Mutating a nanobody against a thioesterase family protein

The target is a thioesterase family protein from Saccharicrinis aurantiacus: MKNSLKQGMSLSFKKMITDNLIASNQNLGDNLYATTPSLLLLMEQTCNILLNKHLPKEHTTITAEINIKHTKPIYIEETVTTSVHLKYIDDEKLFFDFVLLDDENDVIAIGAHERIIVNKNNLIAEPKAPKV

The starting nanobody, numbered sequentially like the target, is: QVQLVESGGGLVQAGGSLRLSCAASGFTFSSYIMYWYRQAPGKEREWVAAISQNGDSTRYADSVKGRFTISRDNAKNTVYLQMNSLKPEDTAVYYCNVNIEQPDGTTERYWGQGTQVTVSA

Backbone model:
């Protein structure tokens, strides 16, 4: 595999929690906190920003595993900083650590994330020929 | 057509109270988070408070926390802002706001005309 990824690469990305990221807009209860899917989206987007700089155009990644622990809620109009760290590379497997911080630098979530590098052509299956 | 009409502003002495109302029409009110914002002269519009669709959850900017209370009455399509212990720095035009997803997938922000709150020292 030809890419410029190296162990120890990291990226931080700051974003305000908007109404599309919260529970009451996702049918997950009547509350104004950012949901687990929304925090995972921010984490995966941050990984994508890092990876897109270092992968060739014919390659992408797919998610193999996410482990997350929530330690503090975060709410509408608050700001989250997502930090991802490429801890380990094992051929096509990429292992990230991640942390999400609020604007007081308190940890709101922490975890680990595995990506697998794949060729984009392998994600597009050709239809089998129909029976005659 | 979406319409938001704020009322209840006025002149009040520091330490006083006011209650703002925002009458909403042209959308299914109970399906949306409602917001209050304010804009002081020469400053950018800033968020003040938010309330969830059924009213069970509320959030406030730090500058108003403990002094302001947002509420809603879904039967009357109205959102309220109770403002207590008012300070001169609360002087601003107050706006209610709703954000509505359009058929093309974009989100449109709607604002009322605003109501002036002036707090004298």
């Amino acid at each position: 595999m030809k890419n410029s990824l190296k162990q120890g690469m990291s990226l931080s990305f700051k974003k305000m929690i908007t109404d599309n990221l919260i529970a009451s807009n996702q049918n997950l209860g009547d509350n104004l906190y950012a949901t687990t899917p929304s925090l995972l989206l921010l984490m995966e987007q941050t990984c994508n920003i890092l990876l897109n700089k270092h992968l060739p155009k014919e390659h992408t990644t797919i998610t193999a595993e996410i482990n997350i622990k929530h330690t503090k809620p975060i709410y509408i109009e608050e700001t989250v900083t997502t930090s991802v760290h490429l801890k380990y590379i094992d051929d096509e497997k990429l292992f990230f650590d991640f942390v999400l911080l609020d604007d007081e630098n308190d940890v709101i979530a922490i975890g680990a994330h595995e990506r697998i590098i794949v060729n984009k052509n392998n994600l597009i299956a050709e239809p089998k020929a129909p029976k005659v | 057509q979406v319409q938001l009409v704020e009322s209840g502003g006025g002149l009040v002495q520091a330490g006083g109270s006011l209650r703002l109302s925002c009458a909403a029409s042209g959308f299914t009110f109970s399906s949306y988070i409602m917001y209050w914002y304010r804009q002081a002269p020469g400053k950018e519009r800033e968020w003040v408070a938010a309330i969830s669709q059924n009213g069970d959850s509320t959030r406030y900017a730090d500058s108003v926390k403990g002094r302001f209370t947002i509420s809603r009455d879904n039967a009357k399509n109205t959102v309220y802002l109770q403002m207590n212990s008012l300070k001169p720095e609360d002087t601003a035009v107050y706006y209610c706001n709703v954000n509505i997803e359009q058929p093309d997938g974009t989100t449109e922000r709607y604002w009322g005309q605003g109501t002036q709150v002036t707090v004298s020292a």

Every structure and binding effect described here is predicted, not measured.

What happens with aspartate in place of Ser57, in the nanobody's CDR2? The starting design has no reliable pose, so the serine's contacts are unknown. The mutation is predicted to boost binding, and this becomes the working design. Asp57 rests against the target's Asn31 and Leu32 and hydrogen-bonds to the Leu32 backbone, which probably helps anchor CDR2.

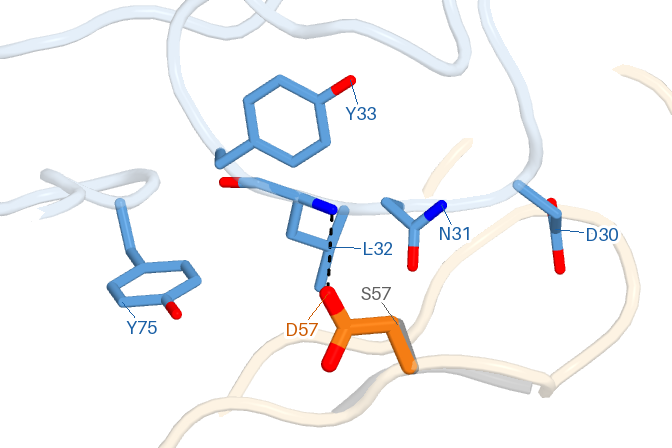
Aspartate (orange) in place of Ser57 (gray), with target residues Asp30 to Tyr33 and Tyr75 in blue. Dashes in these pictures mark polar contacts in a single prediction; a bond that most other predictions lack is treated as absent in the text.

Next door, what about lysine in place of Asp56? The aspartate's backbone hydrogen-bonds to the target's Asp30, and the two residues touch despite their like charges. This design is inferior by the score. Lys56 finds no lasting contact, and the binder's Ser52 and Gln53 lose hydrogen bonds to Asp30. An opposite charge seems of little use if it unsettles the loop.

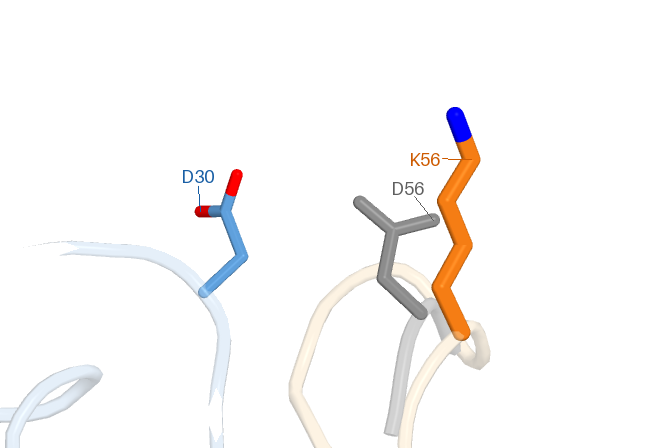
Lysine in place of Asp56, with target Asp30.

Suppose we put tyrosine in place of Asp56, a neutral ring beside the target's Asp30? The score is essentially unchanged, and the aspartate stays. Tyr56 keeps both the backbone hydrogen bond and the packing, so shedding the negative charge is apparently not enough by itself.

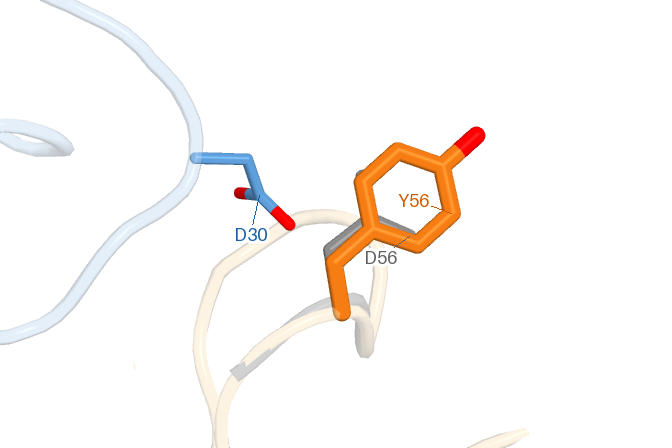
Tyrosine in place of Asp56, with target Asp30.

How does leucine fare in place of Ala50? This CDR2 alanine only grazes the target's Leu32 and Ile76. Predicted binding diminishes sharply, and no dependable pose remains. Light contact need not mean spare room, and leucine may be too large here.

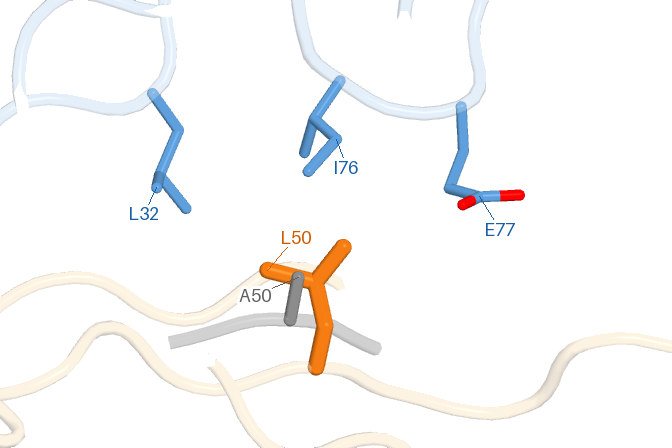
Leucine in place of Ala50, with target Leu32, Ile76 and Glu77.

In CDR1, what follows from tryptophan in place of Tyr35? The tyrosine hydrogen-bonds to the target's Asp19 and lies against Asp19 and Ile76. The design is far inferior by the score, with no convincing placement on the target. The wider ring probably cannot fit while also offering Asp19 a hydrogen bond.

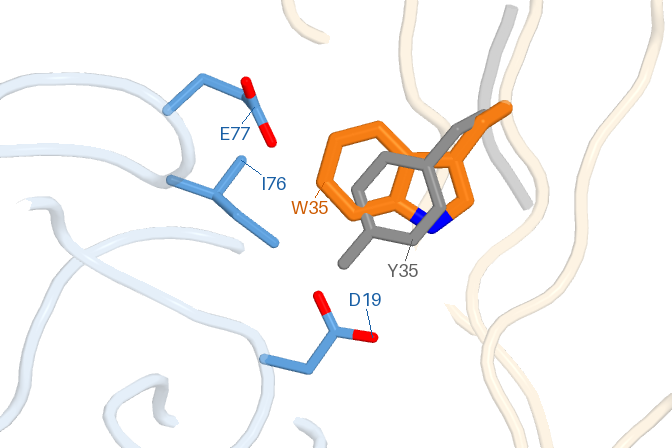
Tryptophan in place of Tyr35, with target Asp19, Ile76 and Glu77.

And phenylalanine in place of Arg59? This CDR2 arginine lies along the target's Leu32, Tyr75 and Ile76, and hydrogen-bonds to Tyr75. The mutation is predicted to diminish binding greatly, and the pose becomes uncertain. A rigid ring may be unable to follow the surface as arginine does, and it cannot donate the hydrogen bond.

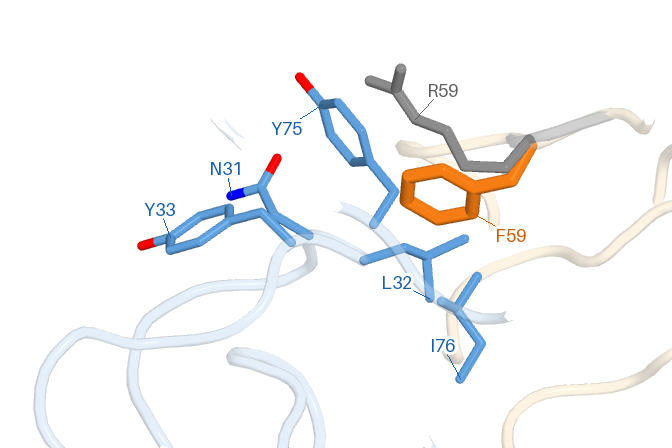
Phenylalanine in place of Arg59, laid onto the earlier design's pose, with target Asn31 to Tyr33, Tyr75 and Ile76.

What about isoleucine in place of Arg59, facing the same three hydrophobic target residues? By the score it is far inferior, again without a reliable pose. Together, the two substitutions suggest that this position needs arginine's reach or polar tip, beyond simple hydrophobicity.

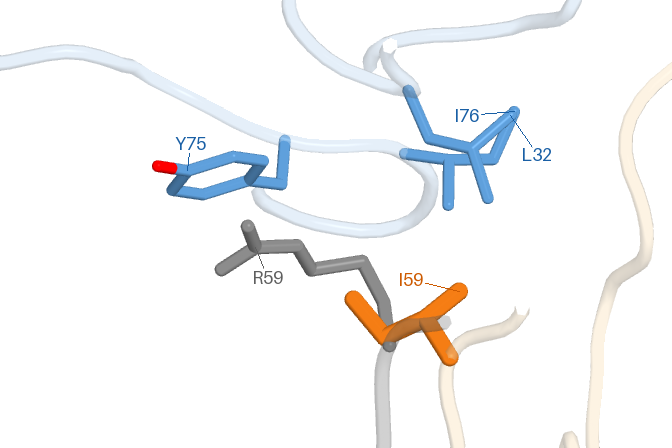
Isoleucine in place of Arg59, with target Leu32, Tyr75 and Ile76.

How would glutamine do in place of Asp57, which touches the target's Asn31 and bonds to the Leu32 backbone? Expected binding diminishes steeply, and the nanobody has no settled position. Glutamine can hydrogen-bond too, but it is longer and uncharged, so aspartate's length, charge or both probably matter.

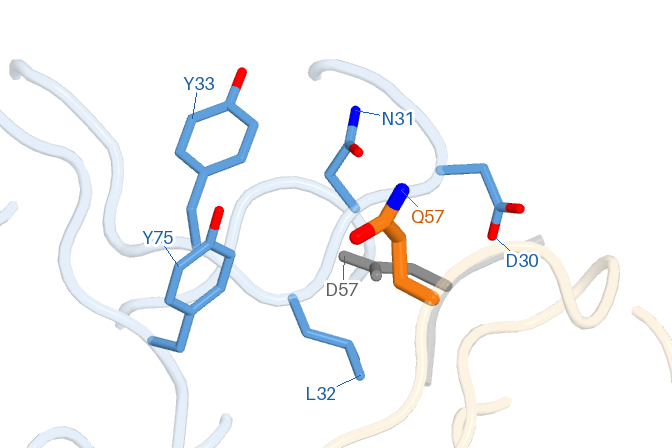
Glutamine in place of Asp57, with target Asp30 to Tyr33 and Tyr75.

What if we put glycine in place of Asp56, removing the side chain that sits against the target's Asp30? The result is superior by the score and becomes the working design. Gly56 retains only the backbone hydrogen bond to Asp30. Since neither lysine nor tyrosine helped, the gain likely owes something to glycine's small size and freedom to turn, and not just to relief of repulsion.

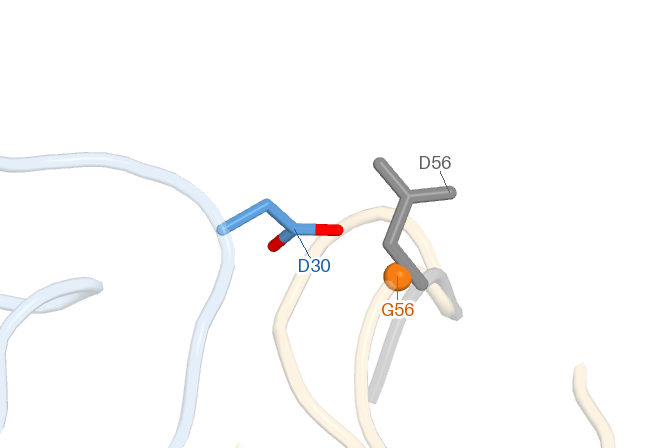
Glycine in place of Asp56, with target Asp30.

Back in CDR1, what does lysine do in place of Tyr35, the partner of the target's Asp19 and Ile76? It is predicted to boost binding, and it joins Gly56 and Asp57 in the working design. Lys35 forms salt bridges with the target's Asp19 and Glu77 and packs against Ile76 and Glu77, while the binder's Ile33 gains contact with Ile76. A slim, positive side chain seems to suit this acidic pair better than either aromatic ring.

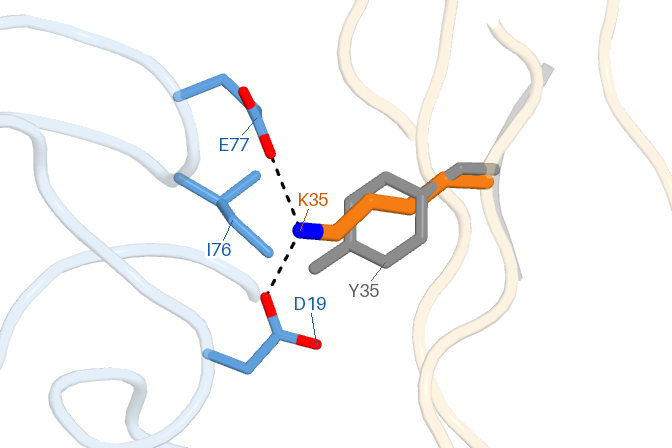
Lysine in place of Tyr35, with target Asp19, Ile76 and Glu77.

What comes of glutamate in place of Ser52? This CDR2 serine hydrogen-bonds to both the backbone and side chain of the target's Asp30, and touches Asp30 and Leu32. The design is inferior by the score. Glu52 keeps the packing and reaches the target's Ser24, but loses the hydrogen bonds and brings a like charge close to Asp30. The binder's Gln53 and Asn54 also lose their backbone bonds to Asp30, suggesting that the loop is pushed out of position.

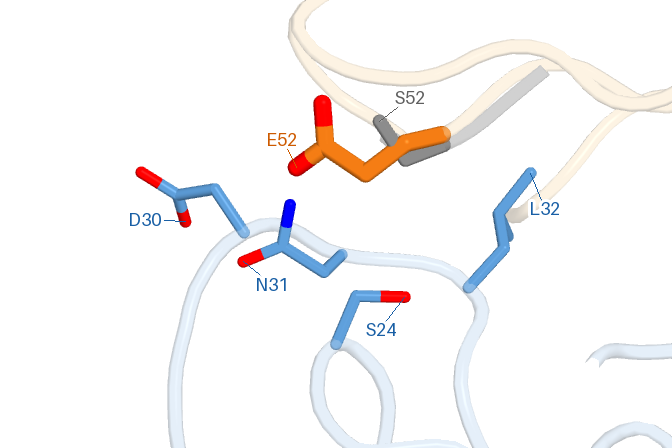
Glutamate in place of Ser52, with target Ser24 and Asp30 to Leu32.

Now consider tyrosine in place of Asp57: what does a ring do where the aspartate meets the target's Asn31 and Leu32? It is predicted to diminish binding. Tyr57 lies against the target's Asp30 and Asn31 without the bond to Leu32, and the binder's Ser52 loses its hold on Asp30. Arg59 of the binder gains a salt bridge to the target's Glu78, which apparently does not repay those losses.

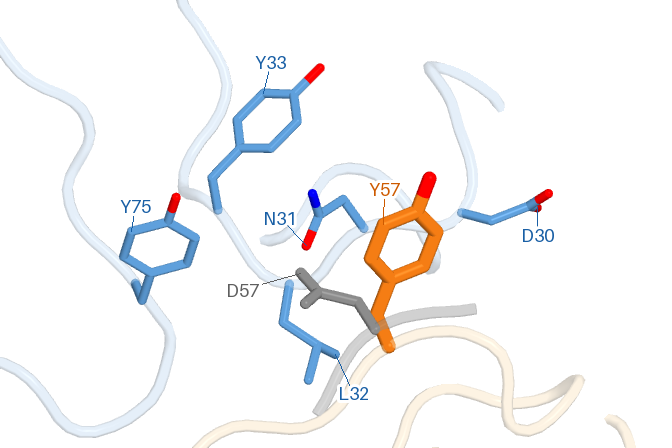
Tyrosine in place of Asp57, with target Asp30 to Tyr33 and Tyr75.

What about alanine in place of Ser52, deleting just the hydroxyl that bonds to the target's Asp30? The score rates this design inferior. Ala52 touches only the target's Leu32. The binder's Asn54 gains a different hydrogen bond to Asp30, but Gln53, Asn54 and Gly55 all lose their backbone bonds to it. The hydroxyl seems to organize the whole turn.

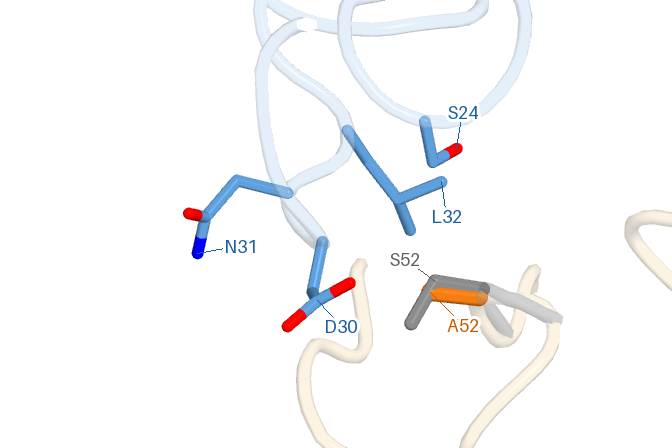
Alanine in place of Ser52, with target Ser24 and Asp30 to Leu32.

How does lysine fare in place of Ile33? This CDR1 isoleucine nestles among the target's Asp19, Ile22, Leu32 and Ile76. Predicted binding diminishes greatly. Lys33 gains a salt bridge to Asp19 and a hydrogen bond to the target's Asn25, but gives up Leu32, and the binder's Gln53 loses its own bond to Asn25. Burying a charge in this largely hydrophobic spot is probably costly, especially when Lys35 already pairs with Asp19.

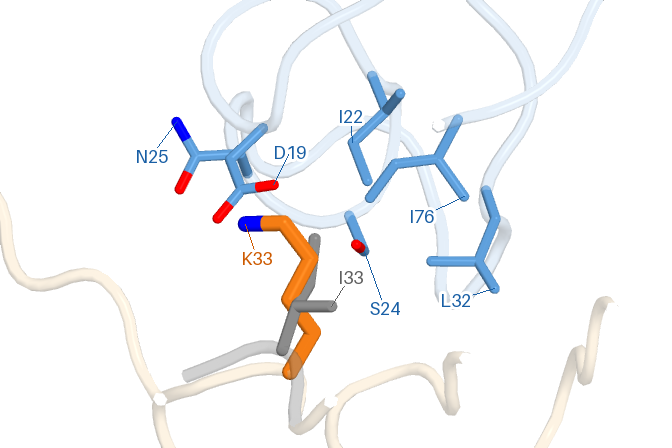
Lysine in place of Ile33, with target Asp19, Ile22, Ser24, Asn25, Leu32 and Ile76.

And what of phenylalanine in place of Ser52, which bonds to the target's Asp30 and touches Leu32? This design is far inferior by the score and yields no trustworthy pose. The ring lacks the hydroxyl and likely crowds the turn, consistent with a position that needs to be both small and polar.

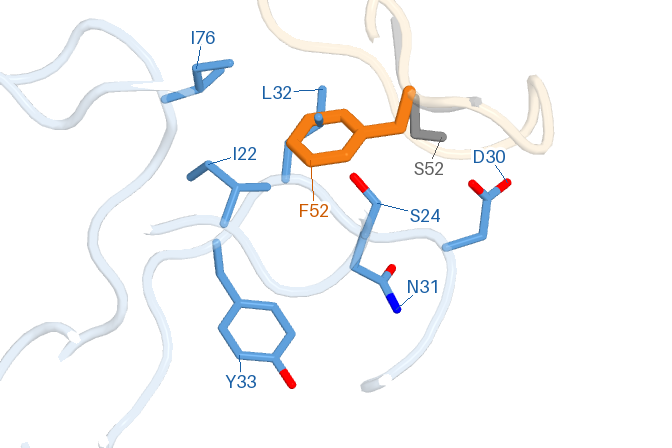
Phenylalanine in place of Ser52, laid onto the earlier design's pose, with target Ile22, Ser24, Asp30 to Tyr33 and Ile76.

The best design carries Lys35, Gly56 and Asp57. It is far superior to the start by the score, and its interface is predicted with confidence: QVQLVESGGGLVQAGGSLRLSCAASGFTFSSYIMKWYRQAPGKEREWVAAISQNGGDTRYADSVKGRFTISRDNAKNTVYLQMNSLKPEDTAVYYCNVNIEQPDGTTERYWGQGTQVTVSA

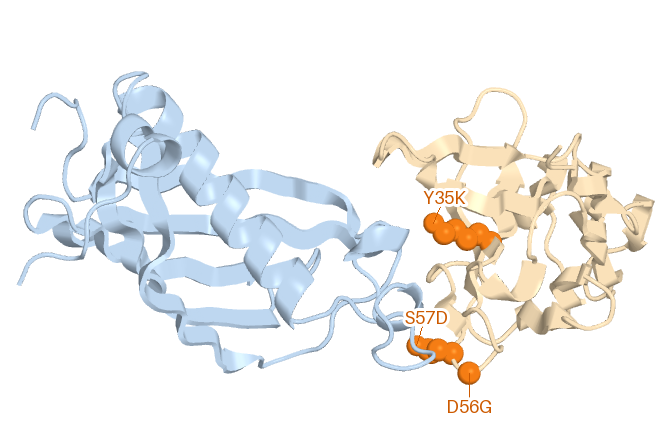
The final complex, with the target pale blue, the binder pale orange and side chains that differ from the start as orange spheres.

So what does this target want from a binder? The predictions favor a compact CDR2 turn around the target's Asp30, with a small hydroxyl at binder position 52, backbone hydrogen bonds from 53 through 56, and glycine at 56. A short aspartate at 57 holds the backbone of the target's Leu32, while the binder's Gln53 bonds to the target's Ser24 and Asn25.

For the target's hydrophobic Ile22, Leu32, Tyr75 and Ile76, the predictions favor isoleucine at binder position 33, a small residue at 50 and a long arginine at 59. The target's acidic Asp19 and Glu77 are best met by lysine at 35. The binder's Asn99 in CDR3 also hydrogen-bonds to Asp19, and its framework Tyr37 and Trp47 contact Glu77, though none of these three was varied.

The predictions argue against extra bulk at binder positions 35, 50, 52 and 57, loss of the hydroxyl at 52, purely hydrophobic replacements at 59, and lysine at 33 or 56. A new salt bridge appears to pay only when the surrounding packing and hydrogen bonds survive.